The binder, an antibody Fv, covers one face of a helix and a neighbouring strand on a YbaB/EbfC family DNA-binding protein from Weeksellaceae. This surface mixes hydrophobic side chains with glutamates and glutamines.

Target: MLKNISTEKTILLRQKQEEIKRKLDQEFIIYNSGHISIRLSLLGNIIEISNPGSKGLIDIITIINEATTEARQLFDVKQAEMLQKELVNLI

Starting binder: VH: EVQLVESGGGLVQPGGSLRLSCAASGFPFGFYDMHWVRQAPGKGLEWVASIDYDDGKTYYADSVKGRFTISADTSKNTAYLQMNSLRAEDTAVYYCAREFNLFLLPINGPFDYWGQGTLVTVSS VL: DIQMTQSPSSLSASVGDRVTITCRASQSIRSYLAWYQQKPGKAPKLLIYSVRLKGSGVPSRFSGSRSGTDFTLTISSLQPEDFATYYCQQYLDYPLGWTFGQGTKVEIK

Co-folded model of the target and the binder:
Amino acid sequence: MLKNISTEKTILLRQKQEEIKRKLDQEFIIYNSGHISIRLSLLGNIIEISNPGSKGLIDIITIINEATTEARQLFDVKQAEMLQKELVNLI
Amino acid sequence: EVQLVESGGGLVQPGGSLRLSCAASGFPFGFYDMHWVRQAPGKGLEWVASIDYDDGKTYYADSVKGRFTISADTSKNTAYLQMNSLRAEDTAVYYCAREFNLFLLPINGPFDYWGQGTLVTVSS
Amino acid sequence: DIQMTQSPSSLSASVGDRVTITCRASQSIRSYLAWYQQKPGKAPKLLIYSVRLKGSGVPSRFSGSRSGTDFTLTISSLQPEDFATYYCQQYLDYPLGWTFGQGTKVEIK
Repeated sequence: MLKNISTEKTILLRQKQEEIKRKLDQEFIIYNSGHISIRLSLLGNIIEISNPGSKGLIDIITIINEATTEARQLFDVKQAEMLQKELVNLI
Repeated sequence: EVQLVESGGGLVQPGGSLRLSCAASGFPFGFYDMHWVRQAPGKGLEWVASIDYDDGKTYYADSVKGRFTISADTSKNTAYLQMNSLRAEDTAVYYCAREFNLFLLPINGPFDYWGQGTLVTVSS
Repeated sequence: DIQMTQSPSSLSASVGDRVTITCRASQSIRSYLAWYQQKPGKAPKLLIYSVRLKGSGVPSRFSGSRSGTDFTLTISSLQPEDFATYYCQQYLDYPLGWTFGQGTKVEIK
């Protein structure tokens, strides 16, 4: 499918990829576990943790790792979907 | 628009055979994994079989292994389910479903489009 | 072998209610979790995939979330057209197959 894409279309796809990444870098999710809520970017940067004193440190670390894993997976899926849509429009 | 249309269901005796077809349109058929999912009357959804668009590998639920064969003909945009040695417990509505594949990210996807279903009744 | 256990099996609710349906995986499925809506006599319709991404044309009142291996579908304000049976599905990878939960029937109270 991608084998015969022109140099011009390849440059456009790279430009769209960077645009999509910049858009996704500005998104965040809220991950909930019990009484704890973690607000984080799709890149995994923690913005806020609500009610952190309700859990011990090991439990908080576990919840953070779950949250960042989910954010990363969401980033990868959304990036692939958006790029695939752009590629289909070019061919 | 994406459409999946199943056909080939009907009444068959135990031990008999049926071949179901799933005619696809509105999308590039050869880039999508295809699945069969069944639903017995009043029961939930049960995955039956899958065919991988890339390498053509097939996968089956334990309940149908050795009896059912999924295949696809990309020149006809059609998936098939050959059902042999049918049993009463195979009675169900059979749906074909398309997997939303991300060909830029090699991961599995959800079933984003389903056909209307075709009823298979296995009875004496 | 992955089991997907939904709860409750059925519930009764009124238009405007907040409805929560849960689905538990017997082992990690990461974020490979979808929700489907099925009305009587109709094929299932994809609502949510990857835990929280909406399928095509899905109203904003539907949302999904995760805590570990526990997954939740929420309908923030139930509408008349939302009375249906809901299924979760894991789609991680073979050899685990594609497993559906047993379904949750949402009925008018």

All structures and binding effects here come from computation, not experiment. Residues are numbered sequentially along each chain; binder residues are marked heavy or light. Each variant is compared with the parent sequence, the best design so far.

## Variant 1

Problem: What does heavy L102T do in CDR-H3?

Solution: It is predicted to diminish binding sharply. Heavy Leu102 rests against target Ala80 and Glu81, whereas the variant finds no reliable pose. Threonine may be too short and polar for this patch.

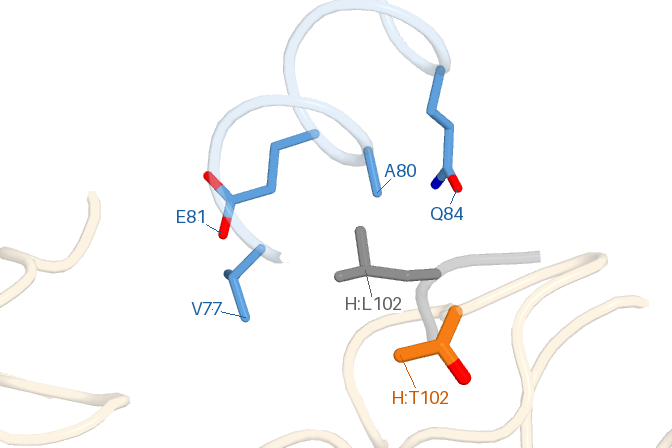
Heavy L102T overlaid on the parent pose near target Ala80 and Glu81, with the old side chain gray, the new orange and target residues blue. Throughout, dashed lines are the polar contacts of just the one model drawn; a bond that most other predictions lack is treated as absent in the text.

## Variant 2

Problem: How does heavy L104Y fare in the same loop?

Solution: Predicted binding is essentially unchanged. Leucine touches target Leu83 and Gln84; tyrosine also reaches Leu2, Ala80 and Leu87. Wider contact alone brings no evident gain.

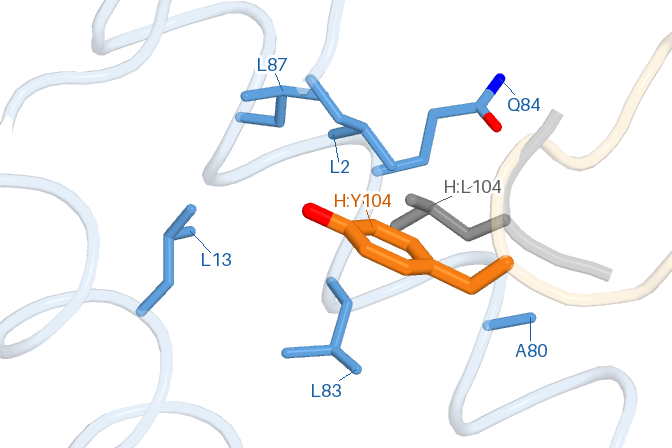
Heavy L104Y among target Leu2, Ala80, Leu83, Gln84 and Leu87.

## Variant 3

Problem: Does light K54L, in CDR-L2, matter?

Solution: It is predicted to leave binding about level. Neither residue consistently meets the target. Backbone hydrogen bonds to target Gln73 and Tyr31 disappear elsewhere, without apparent cost.

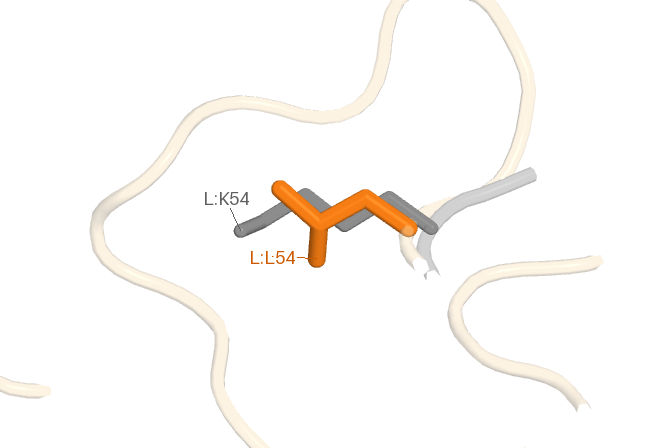
Light K54L, with no target residue close enough to draw.

## Variant 4

Problem: What follows from heavy L102A?

Solution: This mutation is predicted to diminish binding. The model cannot settle on a pose without the leucine against target Ala80 and Glu81. Both alanine and threonine fall short, suggesting a need for hydrophobic bulk.

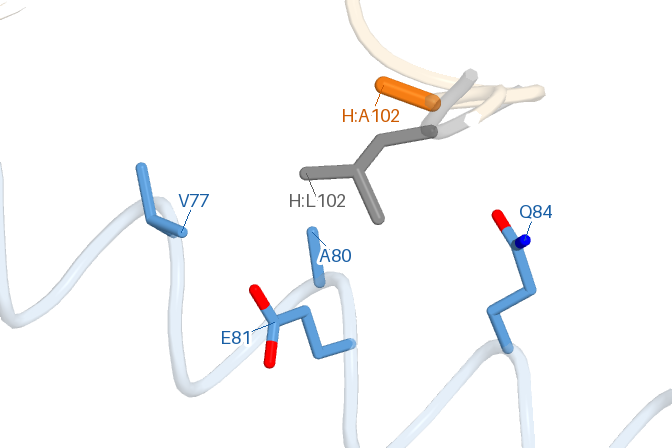
Heavy L102A overlaid on the parent pose near target Ala80 and Glu81.

## Variant 5

Problem: What happens when heavy F103E joins light S31I, Y49D and L53W?

Solution: Together they are predicted to diminish binding greatly, leaving the pose uncertain. In the parent, heavy Phe103 covers target Gln84 and Leu87, and light Leu53 meets Leu74 and Lys78. Light Ser31 and Tyr49 hydrogen-bond to target Gln73 and Glu81, respectively. Aspartate could repel Glu81, but no mutation can be blamed individually.

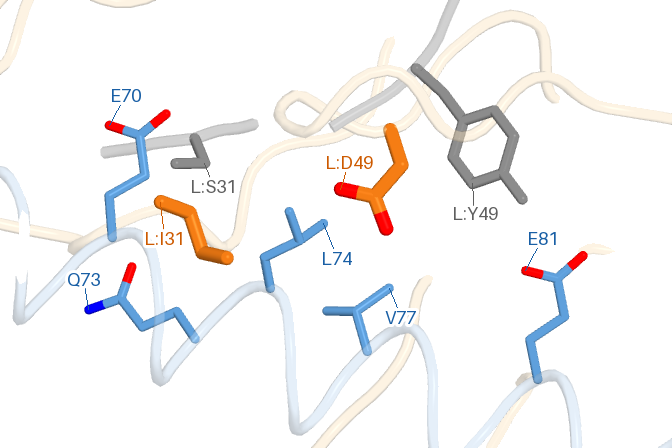
Light S31I and Y49D beside target Glu70, Gln73, Leu74, Val77 and Glu81.

## Variant 6

Problem: What is the effect of light R30P in CDR-L1?

Solution: Binding is predicted to hold steady. Arginine leans on target Gln73 and proline only grazes it, so that contact seems dispensable.

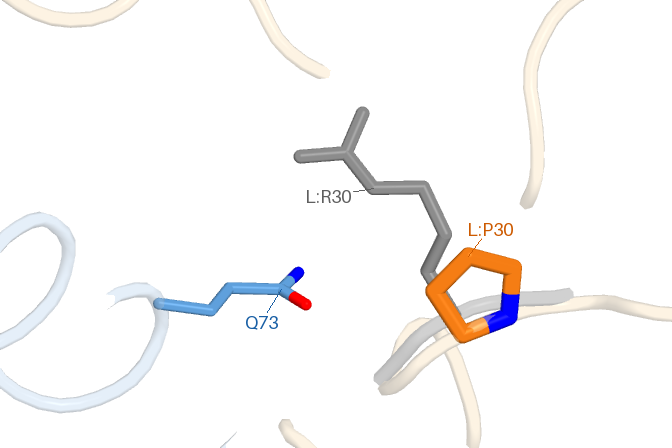
Light R30P near target Gln73.

## Variant 7

Problem: How does light R52N affect CDR-L2's hold?

Solution: The mutation is predicted to diminish binding severely, and no dependable pose emerges. Arginine lies against target Ile29 and Leu74 and forms a salt bridge with Glu70. Asparagine probably lacks both the reach and the charge required.

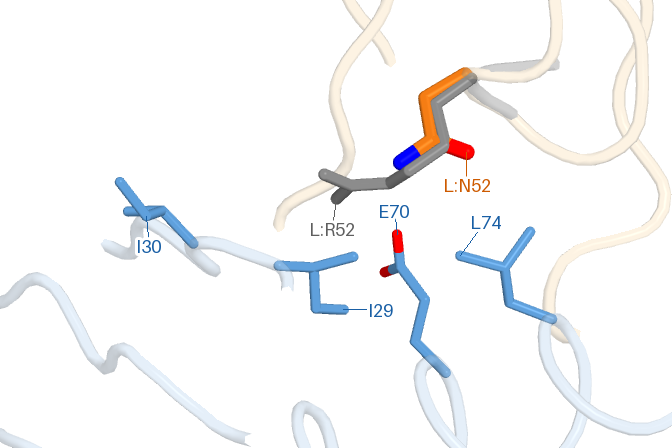
Light R52N overlaid on the parent pose near target Ile29, Glu70 and Leu74.

## Variant 8

Problem: What does heavy G30D do in CDR-H1?

Solution: Little change in binding is predicted. Neither residue keeps contact with the target, which likely explains why the charge is tolerated.

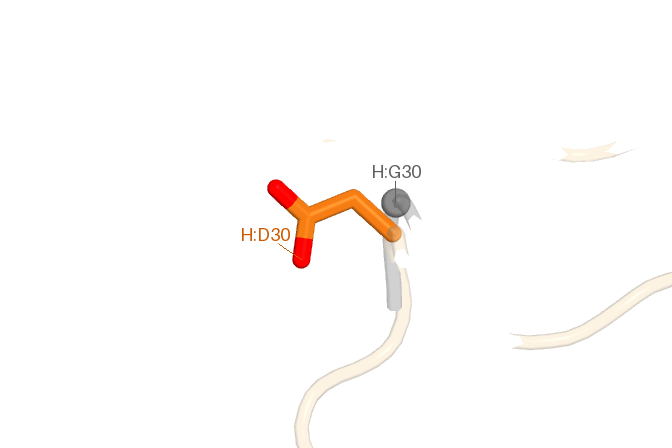
Heavy G30D, with no target residue within drawing range.

## Variant 9

Problem: What comes of light V51Y in CDR-L2?

Solution: It is predicted to diminish binding. Valine just brushes target Glu70, and with tyrosine the pose becomes unreliable. Crowding is possible, but the contacts do not establish a cause.

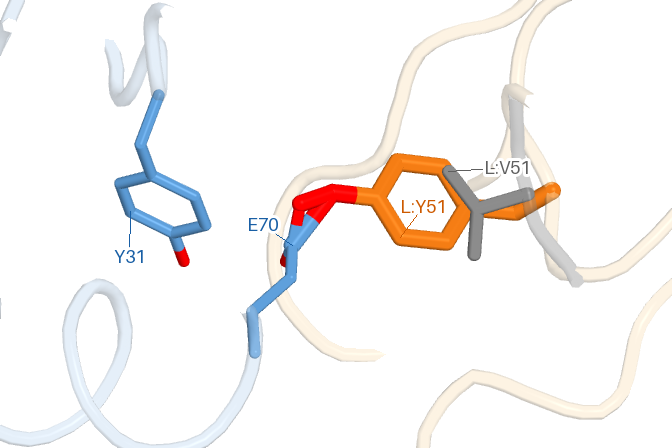
Light V51Y near target Tyr31 and Glu70.

## Variant 10

Problem: How does heavy I107F fare with light R30L, S31F and R52H?

Solution: The combination is predicted to diminish binding heavily, yielding no trustworthy pose. In the parent, heavy Ile107 skims target Val77, while light Arg30 and Ser31 meet Gln73. Losing light Arg52's salt bridge to target Glu70 is a plausible cause, given variant 7, but is not isolated here.

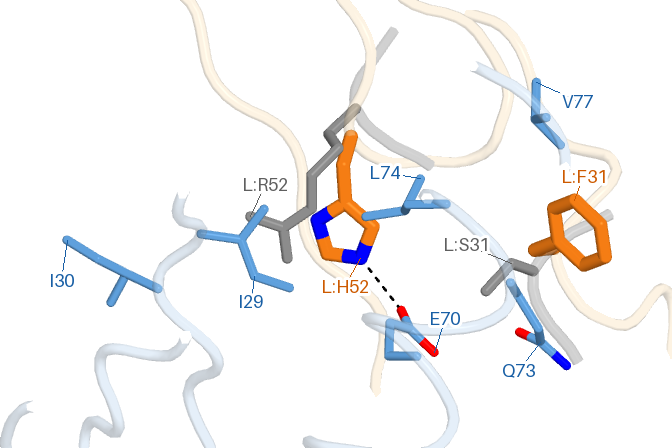
Light R52H and S31F near target Ile29, Glu70, Gln73 and Leu74.

## Variant 11

Problem: What does heavy N101F do in CDR-H3?

Solution: It is predicted to boost binding, and the variant becomes the parent sequence. Asparagine offers a backbone hydrogen bond to target Gln84; phenylalanine instead lies across Val77, Ala80 and Glu81, probably burying more nonpolar surface.

The neighbours rearrange too. Heavy Phe100 now bonds to target Gln84 through its backbone, heavy Phe103 leaves that residue, and heavy Pro28 and Phe31 reach target Ile91.

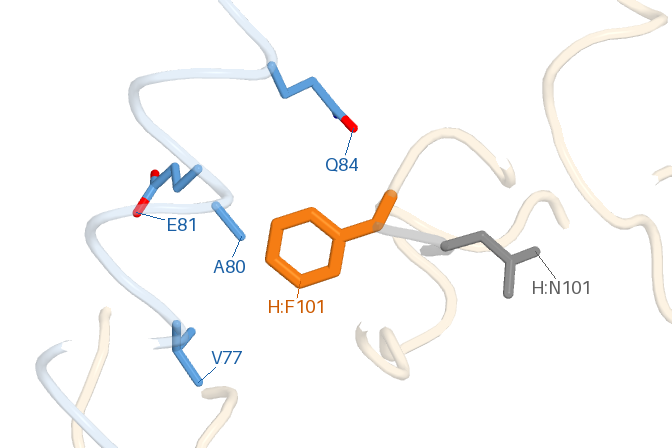
Heavy N101F beside target Val77, Ala80, Glu81 and Gln84.

## Variant 12

Problem: What does light S31I do alone?

Solution: This mutation is predicted to boost binding and is carried forward. Serine hydrogen-bonds to target Gln73, while isoleucine nestles against Glu70, Gln73 and Leu74. The broader packing apparently outweighs the lost hydroxyl. Variant 5 also contains this mutation, though on an earlier parent, so a failed combination need not condemn each member.

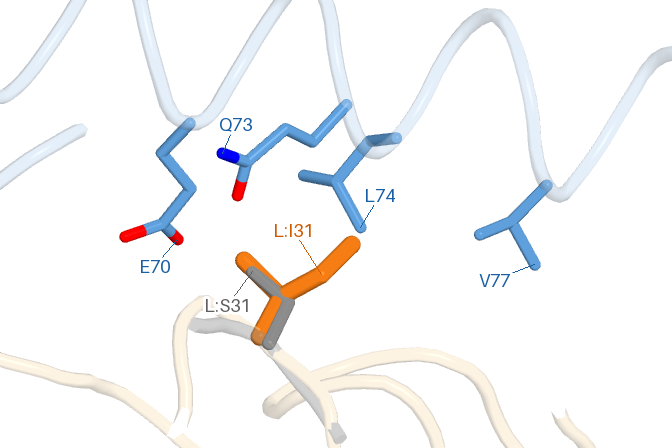
Light S31I beside target Glu70, Gln73, Leu74 and Val77.

## Variant 13

Problem: Does heavy F31Y, in CDR-H1, make a difference?

Solution: Predicted binding stays much the same. Either ring rests on target Ile91, and the hydroxyl adds no evident interaction.

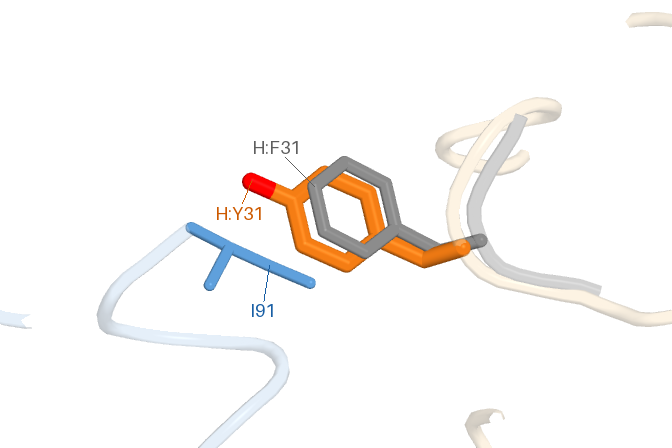
Heavy F31Y beside target Ile91.

## Variant 14

Problem: What about heavy F31D?

Solution: Aspartate is predicted to diminish binding. It gives up target Ile91 and scarcely reaches Met1; heavy Pro28 also loses Ile91, and CDR-H3 contacts shuffle. With tyrosine tolerated, this position seems to favor a ring over a small charged group.

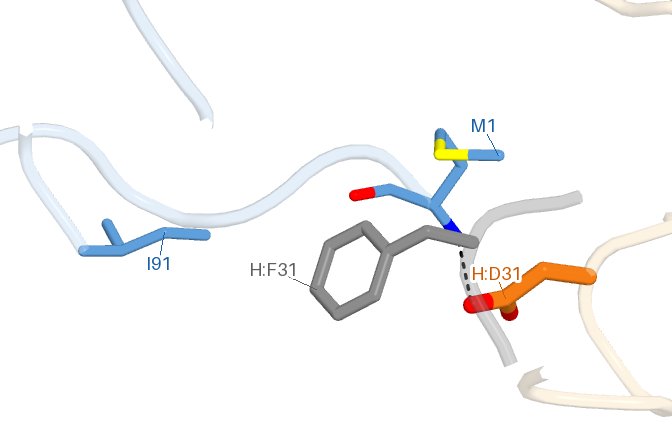
Heavy F31D near target Met1 and Ile91.

## Variant 15

Problem: What results from heavy L105N with light I31P, Y49H and R52V?

Solution: This set is predicted to diminish binding markedly, and the pose moves. Heavy Leu105 spans target Ala80, Leu83, Gln84 and Leu87; asparagine keeps only Ala80, hydrogen-bonding to its backbone. Light Val52 loses the target Glu70 salt bridge and Ile30 backbone bond. Light Pro31 trades target Glu70 and Leu74 for Val77, while light His49 preserves the bond to Glu81. These effects cannot be separated.

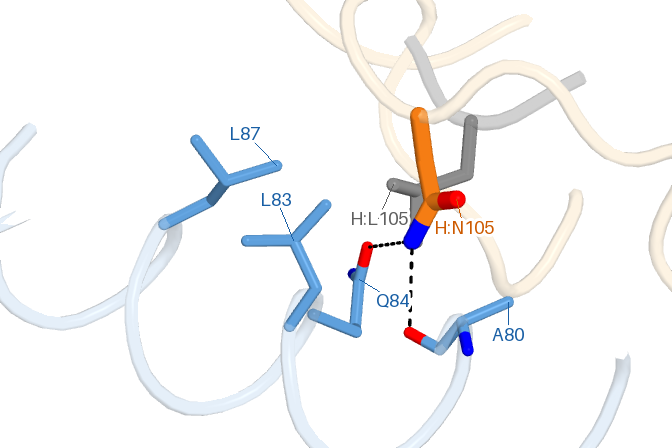
Heavy L105N near target Ala80, Leu83, Gln84 and Leu87.

## Variant 16

Problem: How do heavy F100Y and F103V fare with light R30G and K54L?

Solution: They are predicted to boost binding, and all four enter the parent sequence. Heavy Tyr100 retains phenylalanine's contacts and adds a hydrogen bond to target Glu81. Heavy 103 and light 54 have no lasting target contact before or after, and light Gly30 nearly lets go of target Gln73. Light Ser67 and Gly68 regain hydrogen bonds to target Ser33 and Tyr31. The tyrosine is a likely contributor, but is not tested alone.

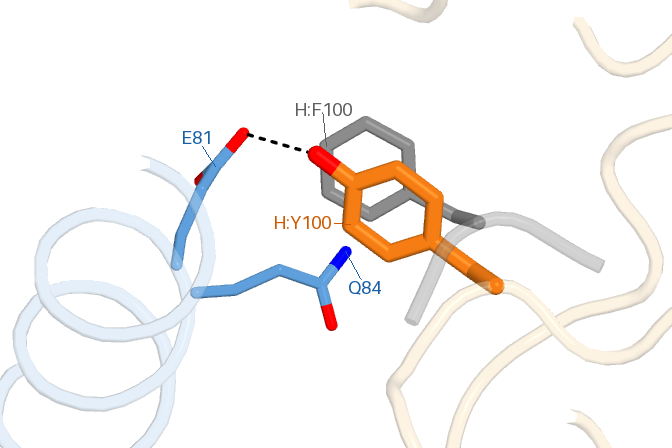
Heavy F100Y beside target Glu81 and Gln84.

## Variant 17

Problem: What does heavy L105G do in CDR-H3?

Solution: Removing the side chain is predicted to diminish binding. Leucine covers target Ala80, Leu83, Gln84 and Leu87, whereas glycine hardly meets Ala80. Heavy Leu102 and Ile107 lose contacts too, suggesting that the leucine helps seat the loop.

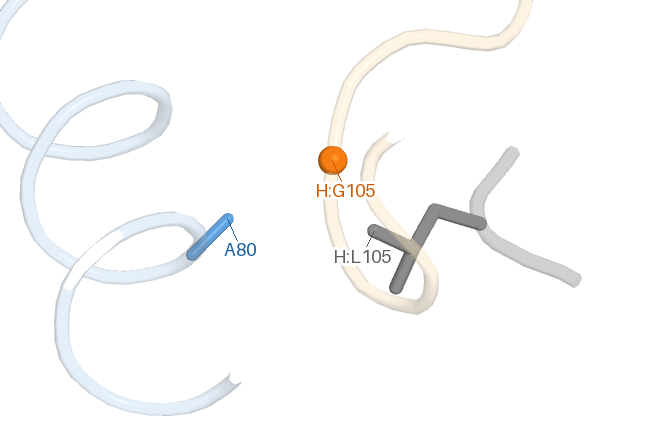
Heavy L105G near target Ala80, with the parent overlaid on the new pose.

## What the target wants

Variant 16 is the best design, with a confidently modelled interface and predicted binding far above the start. It carries heavy F100Y, N101F and F103V, and light R30G, S31I and K54L.

Final binder: VH: EVQLVESGGGLVQPGGSLRLSCAASGFPFGFYDMHWVRQAPGKGLEWVASIDYDDGKTYYADSVKGRFTISADTSKNTAYLQMNSLRAEDTAVYYCAREYFLVLLPINGPFDYWGQGTLVTVSS VL: DIQMTQSPSSLSASVGDRVTITCRASQSIGIYLAWYQQKPGKAPKLLIYSVRLLGSGVPSRFSGSRSGTDFTLTISSLQPEDFATYYCQQYLDYPLGWTFGQGTKVEIK

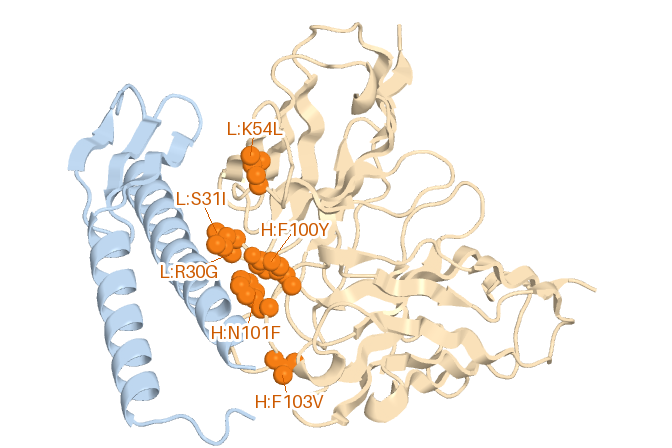
The final complex, with the target pale blue, the binder pale orange and mutated side chains as orange spheres.

The predictions favor large hydrophobic side chains along the target helix from Ala80 to Leu87: phenylalanine at heavy 101 and leucine at heavy 102 and 105. They also favor a ring at heavy 31 against target Ile91, and isoleucine at light 31 beside target Leu74.

Polar partners complete the modelled interface. Light Arg52 pairs with target Glu70, supported by light Arg66, while heavy Tyr100 and light Tyr49 hydrogen-bond to target Glu81. Light 30 and 54 and heavy 30 and 104 appear more permissive.

The predictions discourage shrinking heavy Leu102 or Leu105, replacing light Arg52, and placing tyrosine at light 51 or aspartate at heavy 31.